# Mutations in a minibinder against lipoprotein LppU

The target is lipoprotein LppU: MIRPATLALGAVLSMVAMSGCQSAPPAEPPGPNYAKIPDQFPDPATTTTAGAEEAPVGSCVKITGKRTNAAMVLTKCESPDATHRIVQRVVEPKDCVRDVDRRYYRNTPAGEWTACLDLYWANPGCLSITDEATRAVPCNDTTAPRRFRATNLVLNAPNGNMCTGYAHPIRRFTICTELVR

The starting minibinder: MDFRSVYIEKRDLRREIRRHRLRVRRANRRYRGRPVYEFRQDGRVFYFYDYRDDDDDAIVFQIR

The two are predicted to dock like this:
């Protein structure tokens, strides 16, 4: 049942496969580290010492609770629970650089402070992002809805027209994401 | 005053109000010169004010 034309195509395919392997493109630089933005895009300046113990810049956090009553909990960036990273701490939420992904505000007797937060795109790993919550989950966790993973870091591209994801037009980078099936 | 507070975009706050059928009324108070509104959720009283003079931002908080 195998046709001679198929054998000719098979021979062509073998030559194409060998040619493809031999003509593989030059090694591209490694893809971006989605959890680490290059030094040319430094974290914005922190302007308050209030909240330094609760919200140290550079730390990872998980955010829990309803959007109207959220709590921020420090976690290790290696933790499977990390959802955001603190990039800046300021007094009022309006003082965060405008393109942060989220803000967490406290007004306490010891002082007023805002943690300015970016989503933390661990590699490997997914964020389950719904209207109710953002959770760090394994990408293969089918019990979690709307699982996204980062696929690219685009530098010097301040708008989102290059990909679906999280544009940071002031800090001039975009995290491209995809929905995991 | 000790706040347990959350920054939220107003579109998200409107969605939470709609999803949970929260009844919002103006509180008889101001905070930093802004009107304060209140609602009940999960047996607690929450307040919010417009953080900026646009439609984008609000702060939700509880008063001790």
């Amino acid at each position: 049942m195998i046709r001679p034309a198929t054998l000719a195509l098979g021979a062509v395919l073998s030559m194409v496969a060998m040619s493809g392997c031999q003509s593989a493109p030059p090694a591209e630089p490694p893809g971006p580290n989605y959890a680490k933005i290059p030094d040319q895009f430094p974290d914005p300046a922190t302007t308050t010492t209030a909240g330094a113990e609760e919200a140290p810049v550079g730390s990872c956090v998980k955010i829990t609770g309803k959007r109207t009553n959220a709590a921020m909990v420090l976690t290790k960036c290696e933790s499977p629970d990390a959802t955001h990273r603190i990039v800046q701490r300021v007094v009022e939420p309006k003082d965060c650089v405008r393109d942060v992904d989220r803000r967490y505000y406290r007004n306490t007797p010891a002082g007023e402070w805002t943690a300015c937060l970016d989503l933390y795109w661990a590699n490997p790993g997914c964020l389950s992002i719904t209207d109710e919550a953002t959770r760090a989950v394994p990408c293969n966790d089918t019990t979690a809805p709307r699982r996204f993973r980062a696929t690219n870091l685009v530098l010097n591209a301040p708008n989102g027209n290059m990909c679906t994801g999280y544009a940071h037009p002031i800090r001039r980078f975009t995290i491209c994401t995809e929905l995991v099936r | 005053m000790d706040f347990r507070s959350v920054y939220i975009e107003k579109r998200d706050l409107r969605r939470e109000i709609r999803r949970h059928r929260l009844r919002v009324r103006r509180a008889n108070r101001r905070y930093r010169g802004r009107p304060v509104y209140e609602f009940r959720q999960d047996g607690r009283v929450f307040y919010f004010y417009d953080y900026r003079d646009d439609d984008d931002d609000a702060i939700v908080f509880q008063i001790r």

All structures and changes in binding described here come from computational predictions, not from measurements.

## Y7W, I8G and R15Y

In the starting binder's first strand, Tyr7 rests against target Pro93 and Arg103, hydrogen-bonding to the latter, and Ile8 contacts target Arg67. Arg15, in the binder's helix, forms a salt bridge with target Asp131. The predicted verdict on Y7W, I8G and R15Y is reduced binding relative to the parent, meaning the best design so far.

The new side chains cannot be placed reliably. Removing a packing side chain and a charge pair could each contribute, and the parent is kept.

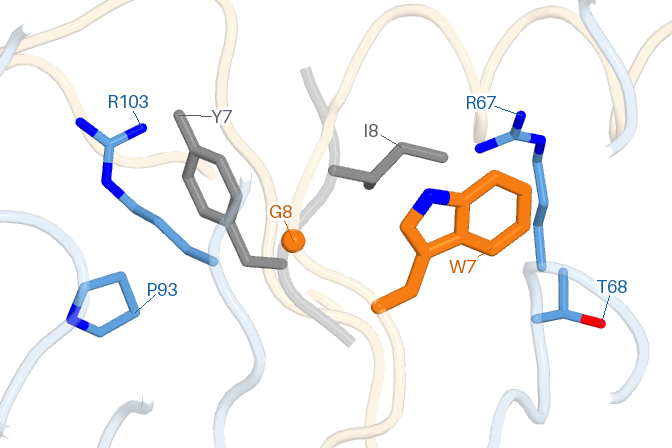
Y7W and I8G near target Arg67, Thr68, Pro93 and Arg103, with old side chains gray, new ones orange and target residues blue. Only one of the repeated predictions is pictured each time, with dashes for its possible hydrogen bonds; some don't hold up in repeat predictions, and the text doesn't count them.

## R4Y, Y31F and F46R

Binder Arg4, in the first strand, only grazes target Asn69, Ala70, Ala71 and Arg106. Loop residue Tyr31 hydrogen-bonds to target Asn107, and third-strand Phe46 lies against target Asn69. Combining R4Y, Y31F and F46R is likely a setback.

No dependable binding geometry emerges. The lost Tyr31 hydroxyl and Phe46 ring are both plausible causes.

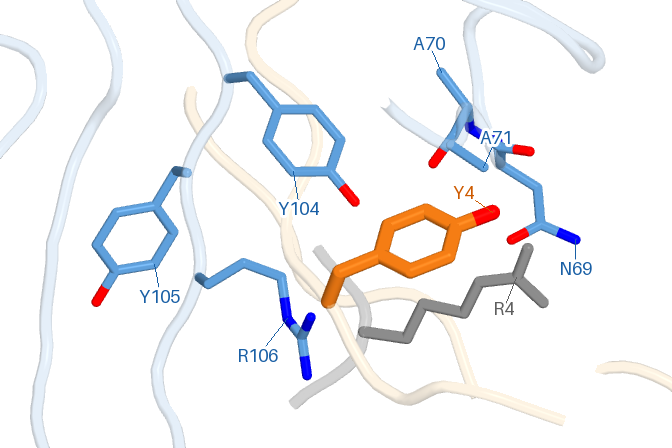
R4Y, laid onto the parent's pose, beside target Asn69 to Ala71 and Tyr104 to Arg106.

## S5R, D42E and Y51R

First-strand Ser5 touches target Tyr105 and hydrogen-bonds to its backbone. In the binder's loops, Asp42 pairs with target Lys66, while Tyr51 hydrogen-bonds to target Glu92 and lies along Glu92 to Lys94. Set against the parent, the design with S5R, D42E and Y51R is a weaker predicted binder.

Its contacts are uncertain. Arginine may be too large for a position so near the target backbone, although the other mutations could also be responsible.

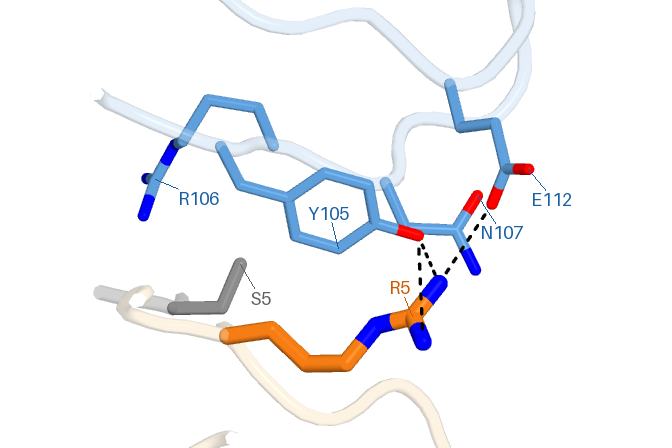
S5R with target Tyr105, Arg106, Asn107 and Glu112.

## F3V, R4E and Y7R

The backbone of first-strand Phe3 hydrogen-bonds to target Arg106 and Asn107. Binder Arg4 makes only glancing contacts, and Tyr7 meets target Pro93 and Arg103. Together, F3V, R4E and Y7R lower the computed affinity.

The complex is poorly defined. Glu4 reverses a charge, and Arg7 would replace a ring with a positive group near target Arg103; either might disturb the strand's fit.

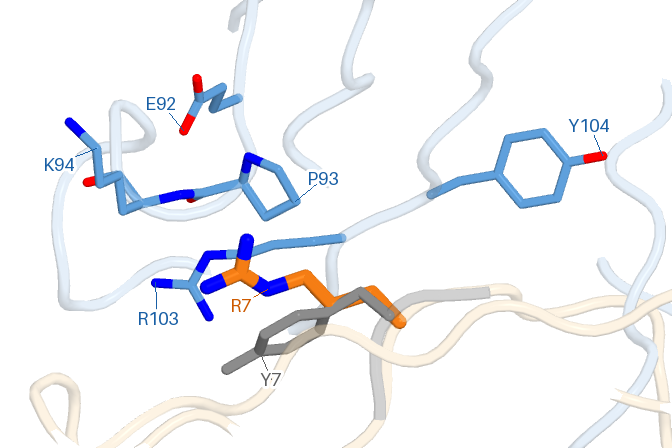
Y7R, laid onto the parent's pose, near target Glu92, Pro93, Lys94, Arg103 and Tyr104.

## D12T, E16W and V60A

On the binder's helix, Asp12 brushes target Arg67 and Glu16 contacts target Thr68, as does Val60 from the fourth strand. D12T, E16W and V60A are predicted to destabilize the complex.

There is no trustworthy arrangement to inspect, but enlarging one neighbor of Thr68 while shrinking another may spoil the fit around it. The starting design remains the parent.

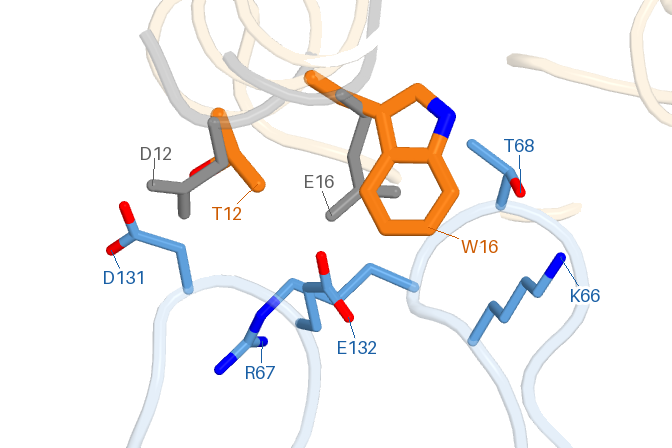
E16W and D12T with target Lys66, Arg67, Thr68, Asp131 and Glu132.

## F3V, S5G and D57M

Binder Phe3 leans on target Asn107, Ser5 hydrogen-bonds to the backbone of target Tyr105, and fourth-strand Asp57 has no persistent target contact. Taken as a set, F3V, S5G and D57M appear to favor predicted binding strongly, and this design becomes the parent.

Val3 keeps the backbone hydrogen bonds and also contacts target Tyr105, with which Gly5 now pairs backbone to backbone. Met57 still has no steady partner. Binder Tyr31 gains a hydrogen bond to Tyr105 and Arg4 settles against target Tyr104, while losses include the salt bridge from binder Arg19 to target Asp131. Smaller residues plausibly let the first strand pair more closely with the target strand, but no single mutation can be credited.

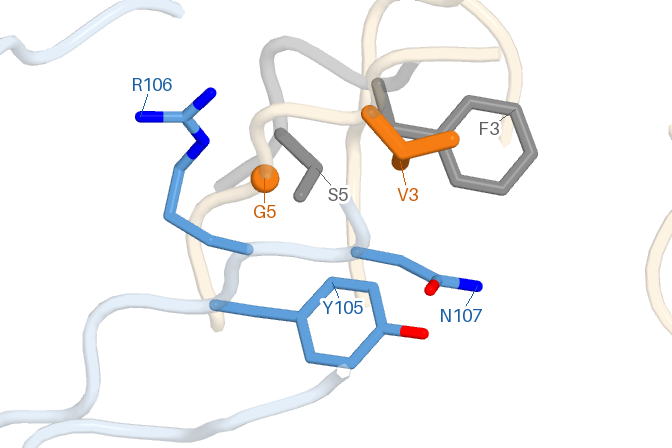
F3V and S5G alongside target Tyr105, Arg106 and Asn107.

## I59L

Ile59, in the binder's fourth strand, sits against target Tyr105. The computed verdict on I59L is greatly improved binding, and the mutation is carried forward.

Leu59 touches the same tyrosine, and binder Arg4 loses a hydrogen bond to the backbone of target Ala70. Leucine branches farther from the backbone and may fit the ring better, but the contacts do not explain so large a gain.

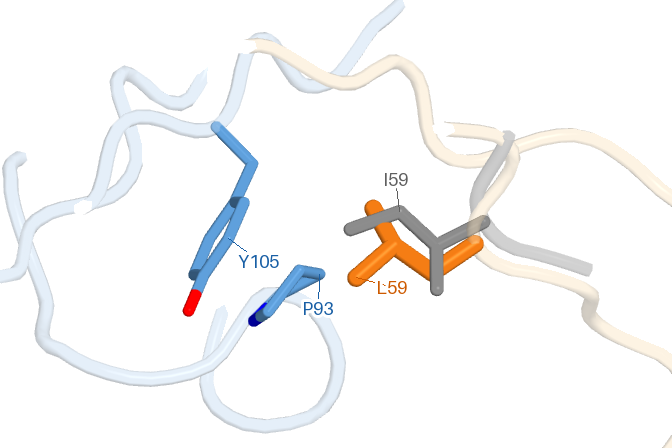
I59L with target Pro93 and Tyr105.

## R4Q

Binder Arg4 now hydrogen-bonds to target Asn69 and lies against target Tyr104 and Arg106. R4Q is likely a wash, so the parent is unchanged.

Gln4 preserves the packing and hydrogen-bonds to the backbone of target Ala70 instead. This exchange suggests that the positive charge is dispensable.

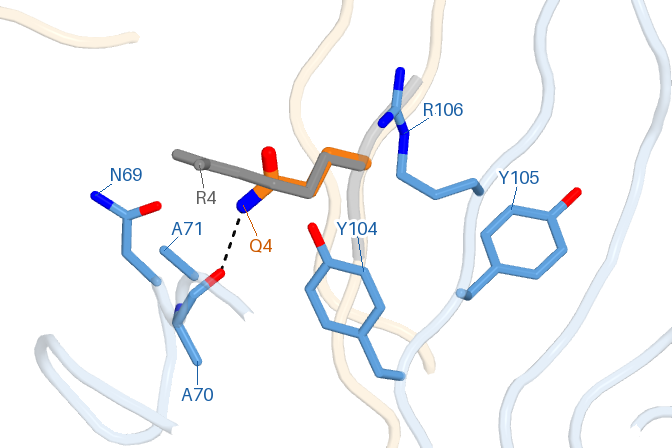
R4Q among target Asn69, Ala70, Tyr104 and Arg106.

## E16D, Y31L and Q62T

Binder Glu16 contacts target Thr68, close to the like charge of target Glu132. Tyr31 hydrogen-bonds to target Tyr105 and Asn107, and fourth-strand Gln62 to target Asn69. Compared with the parent, the design with E16D, Y31L and Q62T is predicted to bind far more weakly.

Asp16 forms a salt bridge with target Arg67, but binder Asp12 loses its own to that residue. Leu31 touches Tyr105 without hydrogen bonding, and Thr62 scarcely reaches Asn69. The lost hydrogen bonds probably outweigh the gains.

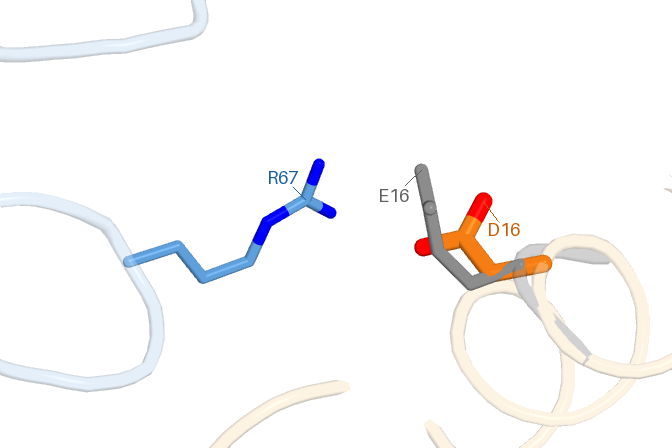
E16D and target Arg67, with the parent laid onto the new pose.

## G5L

Binder Gly5 shares a backbone hydrogen bond with target Tyr105. G5L sharply lowers the modelled affinity.

The binder no longer takes up a well-defined position. A bulky side chain probably obstructs strand pairing, which would fit both the earlier loss with the design containing Arg5 and the gain with the one containing Gly5.

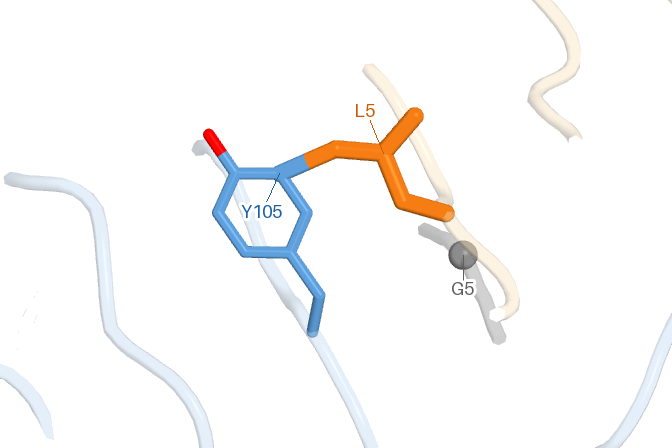
G5L next to target Tyr105.

## Y7R

Binder Tyr7 covers target Pro93, Lys94 and Arg103 and pairs with the Arg103 backbone. Y7R is expected to destabilize the complex severely.

The new contacts cannot be assigned with confidence. An aromatic ring suits proline and the aliphatic parts of lysine and arginine, whereas Arg7 likely packs less well and is repelled by their charges. The same mutation may have contributed to the loss with F3V, R4E and Y7R.

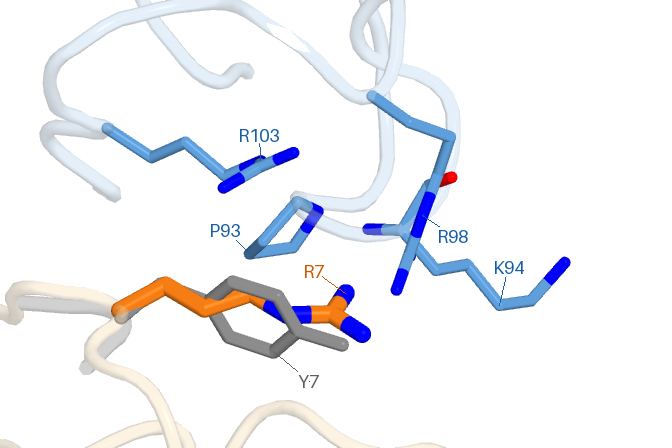
Y7R with target Pro93, Lys94, Arg98 and Arg103.

## V60H

In the parent, binder Val60 makes only marginal contact with target Thr68. On its own, V60H appears to disfavor predicted binding strongly.

His60 presses against Thr68 and hydrogen-bonds to its backbone, but binder Val6 loses contact with target Ala70, and Gln62 loses its hydrogen bond to target Asn69. The larger side chain may wedge this target loop away from its other partners.

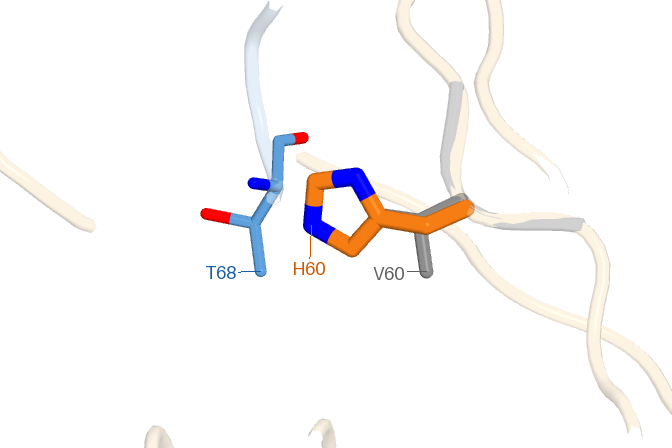
V60H beside target Thr68.

## E16H

Binder Glu16 rests on target Thr68, near the acidic target residue Glu132. The modelled verdict on E16H is essentially unchanged binding, and the parent is retained.

His16 maintains the Thr68 contact and removes the like-charge pairing, which suggests that this repulsion costs little.

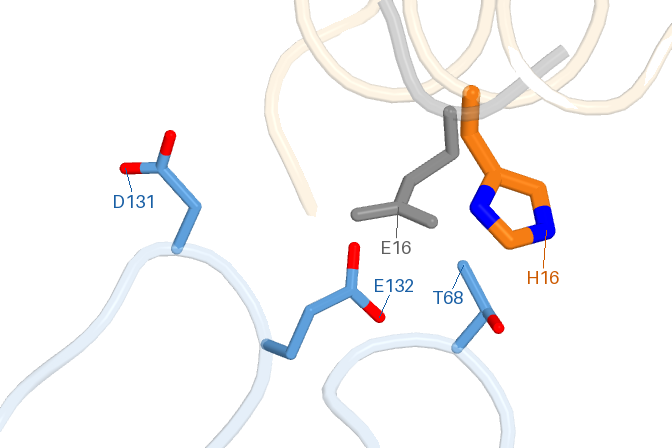
E16H near target Thr68, Asp131 and Glu132.

## Y31F

Binder Tyr31 lies against target Tyr105 and hydrogen-bonds to it and to target Asn107. Y31F is likely a major setback.

Phe31 only skims those residues. Because the mutation removes just the hydroxyl, that group probably anchors the ring to the target. Leu31, in an earlier unfavorable design, also lacks it.

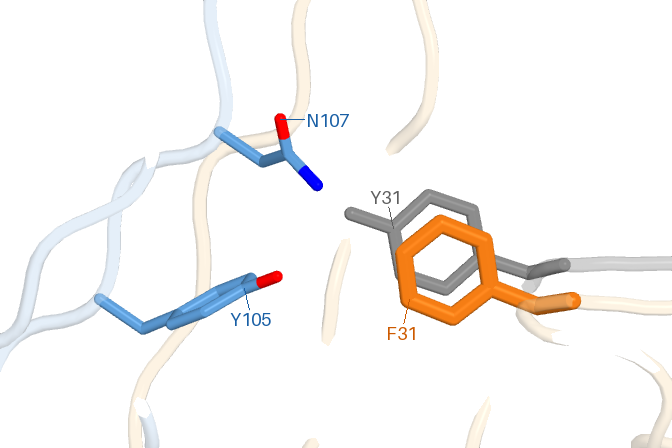
Y31F with target Tyr105 and Asn107.

## R4Q, E16H and R32K

Binder Arg4 contacts target Asn69, Tyr104 and Arg106, Glu16 touches target Thr68, and loop residue Arg32 forms salt bridges with target Glu92 and Glu112. Set against the parent, the design with R4Q, E16H and R32K is a stronger predicted binder, and all three mutations are carried forward.

Gln4 hydrogen-bonds to target Tyr104 as well as the Ala70 backbone, His16 adds a hydrogen bond to Thr68, and Lys32 keeps the salt bridges. The added hydrogen bonds may account for the gain. R4Q and E16H are each neutral alone and R32K is not tested separately, so the benefit could come from the lysine or from the combination.

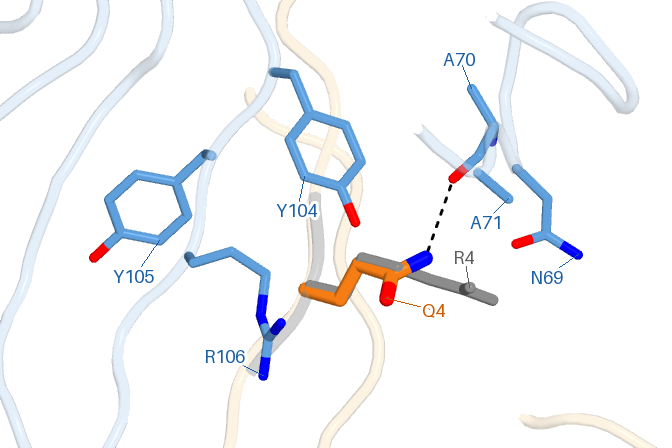
R4Q beside target Asn69 to Ala71 and Tyr104 to Arg106.

## D2R, Y31F and K32A

Near the binder's N-terminus, Asp2 forms a salt bridge with target Arg106. Tyr31 hydrogen-bonds to target Tyr105 and Asn107, and Lys32 pairs with target Glu92 and Glu112. D2R, Y31F and K32A greatly lower the predicted affinity, and the parent stands.

No reliable complex is obtained. All three mutations remove polar partners, and Arg2 may repel Arg106. However, Y31F alone causes a large predicted loss, so the cost of the other two is unknown.

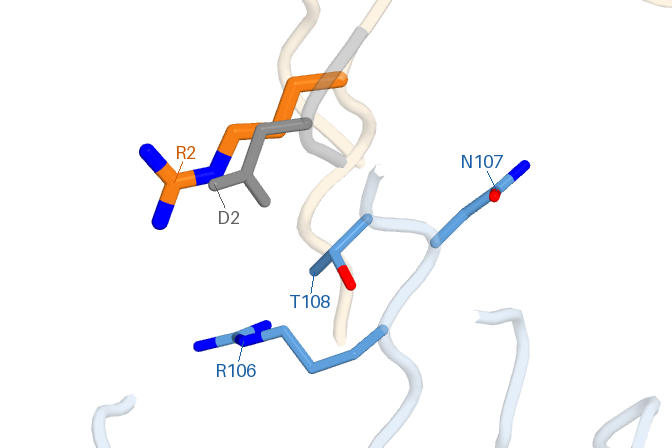
D2R near target Arg106, Asn107 and Thr108.

## F3V, R4Q, S5G, E16H, R32K, D57M and I59L together

The best design carries these seven mutations. Its interface is modelled with confidence, and it is predicted to bind far better than the starting minibinder.

Its sequence: MDVQGVYIEKRDLRRHIRRHRLRVRRANRRYKGRPVYEFRQDGRVFYFYDYRDDDDMALVFQIR

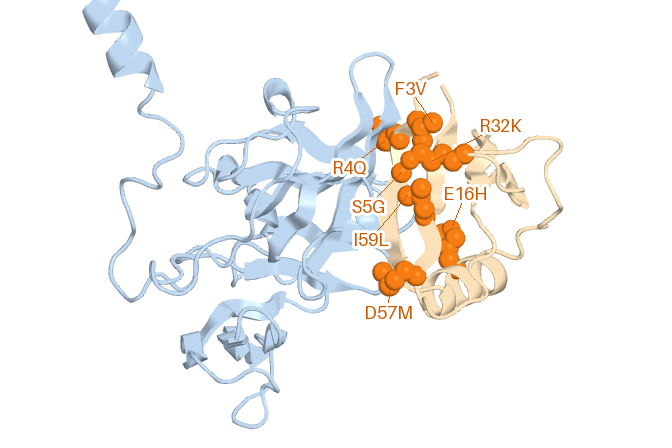
The whole final complex, with the target pale blue, the binder pale orange and side chains that differ from the start as orange spheres.

## What LppU wants from a binder

The predictions favor a binder strand that pairs with target Arg103, Tyr105 and Asn107 through the backbone of binder positions 7, 5 and 3. The preferred residues are tyrosine at 7, against target Pro93 and Lys94, with glycine at 5 and valine at 3, although the last two are introduced together. Around target Tyr105, the predictions strongly favor leucine over isoleucine at binder position 59, and a tyrosine with its hydroxyl at 31.

Complementary charges surround this core in the favored design: binder Asp2 meets target Arg106, Asp12 meets target Arg67, Arg19 meets target Asp131 and Glu132, and Lys32 meets target Glu92 and Glu112. Their individual contributions are untested. Binder positions 4 and 16 tolerate some polar exchanges, with glutamine and histidine doing best in combination with Lys32.

The predictions argue against bulk at binder position 5, arginine at 7, loss of the hydroxyl at 31 and histidine in place of the compact valine at 60, even though that histidine adds a hydrogen bond.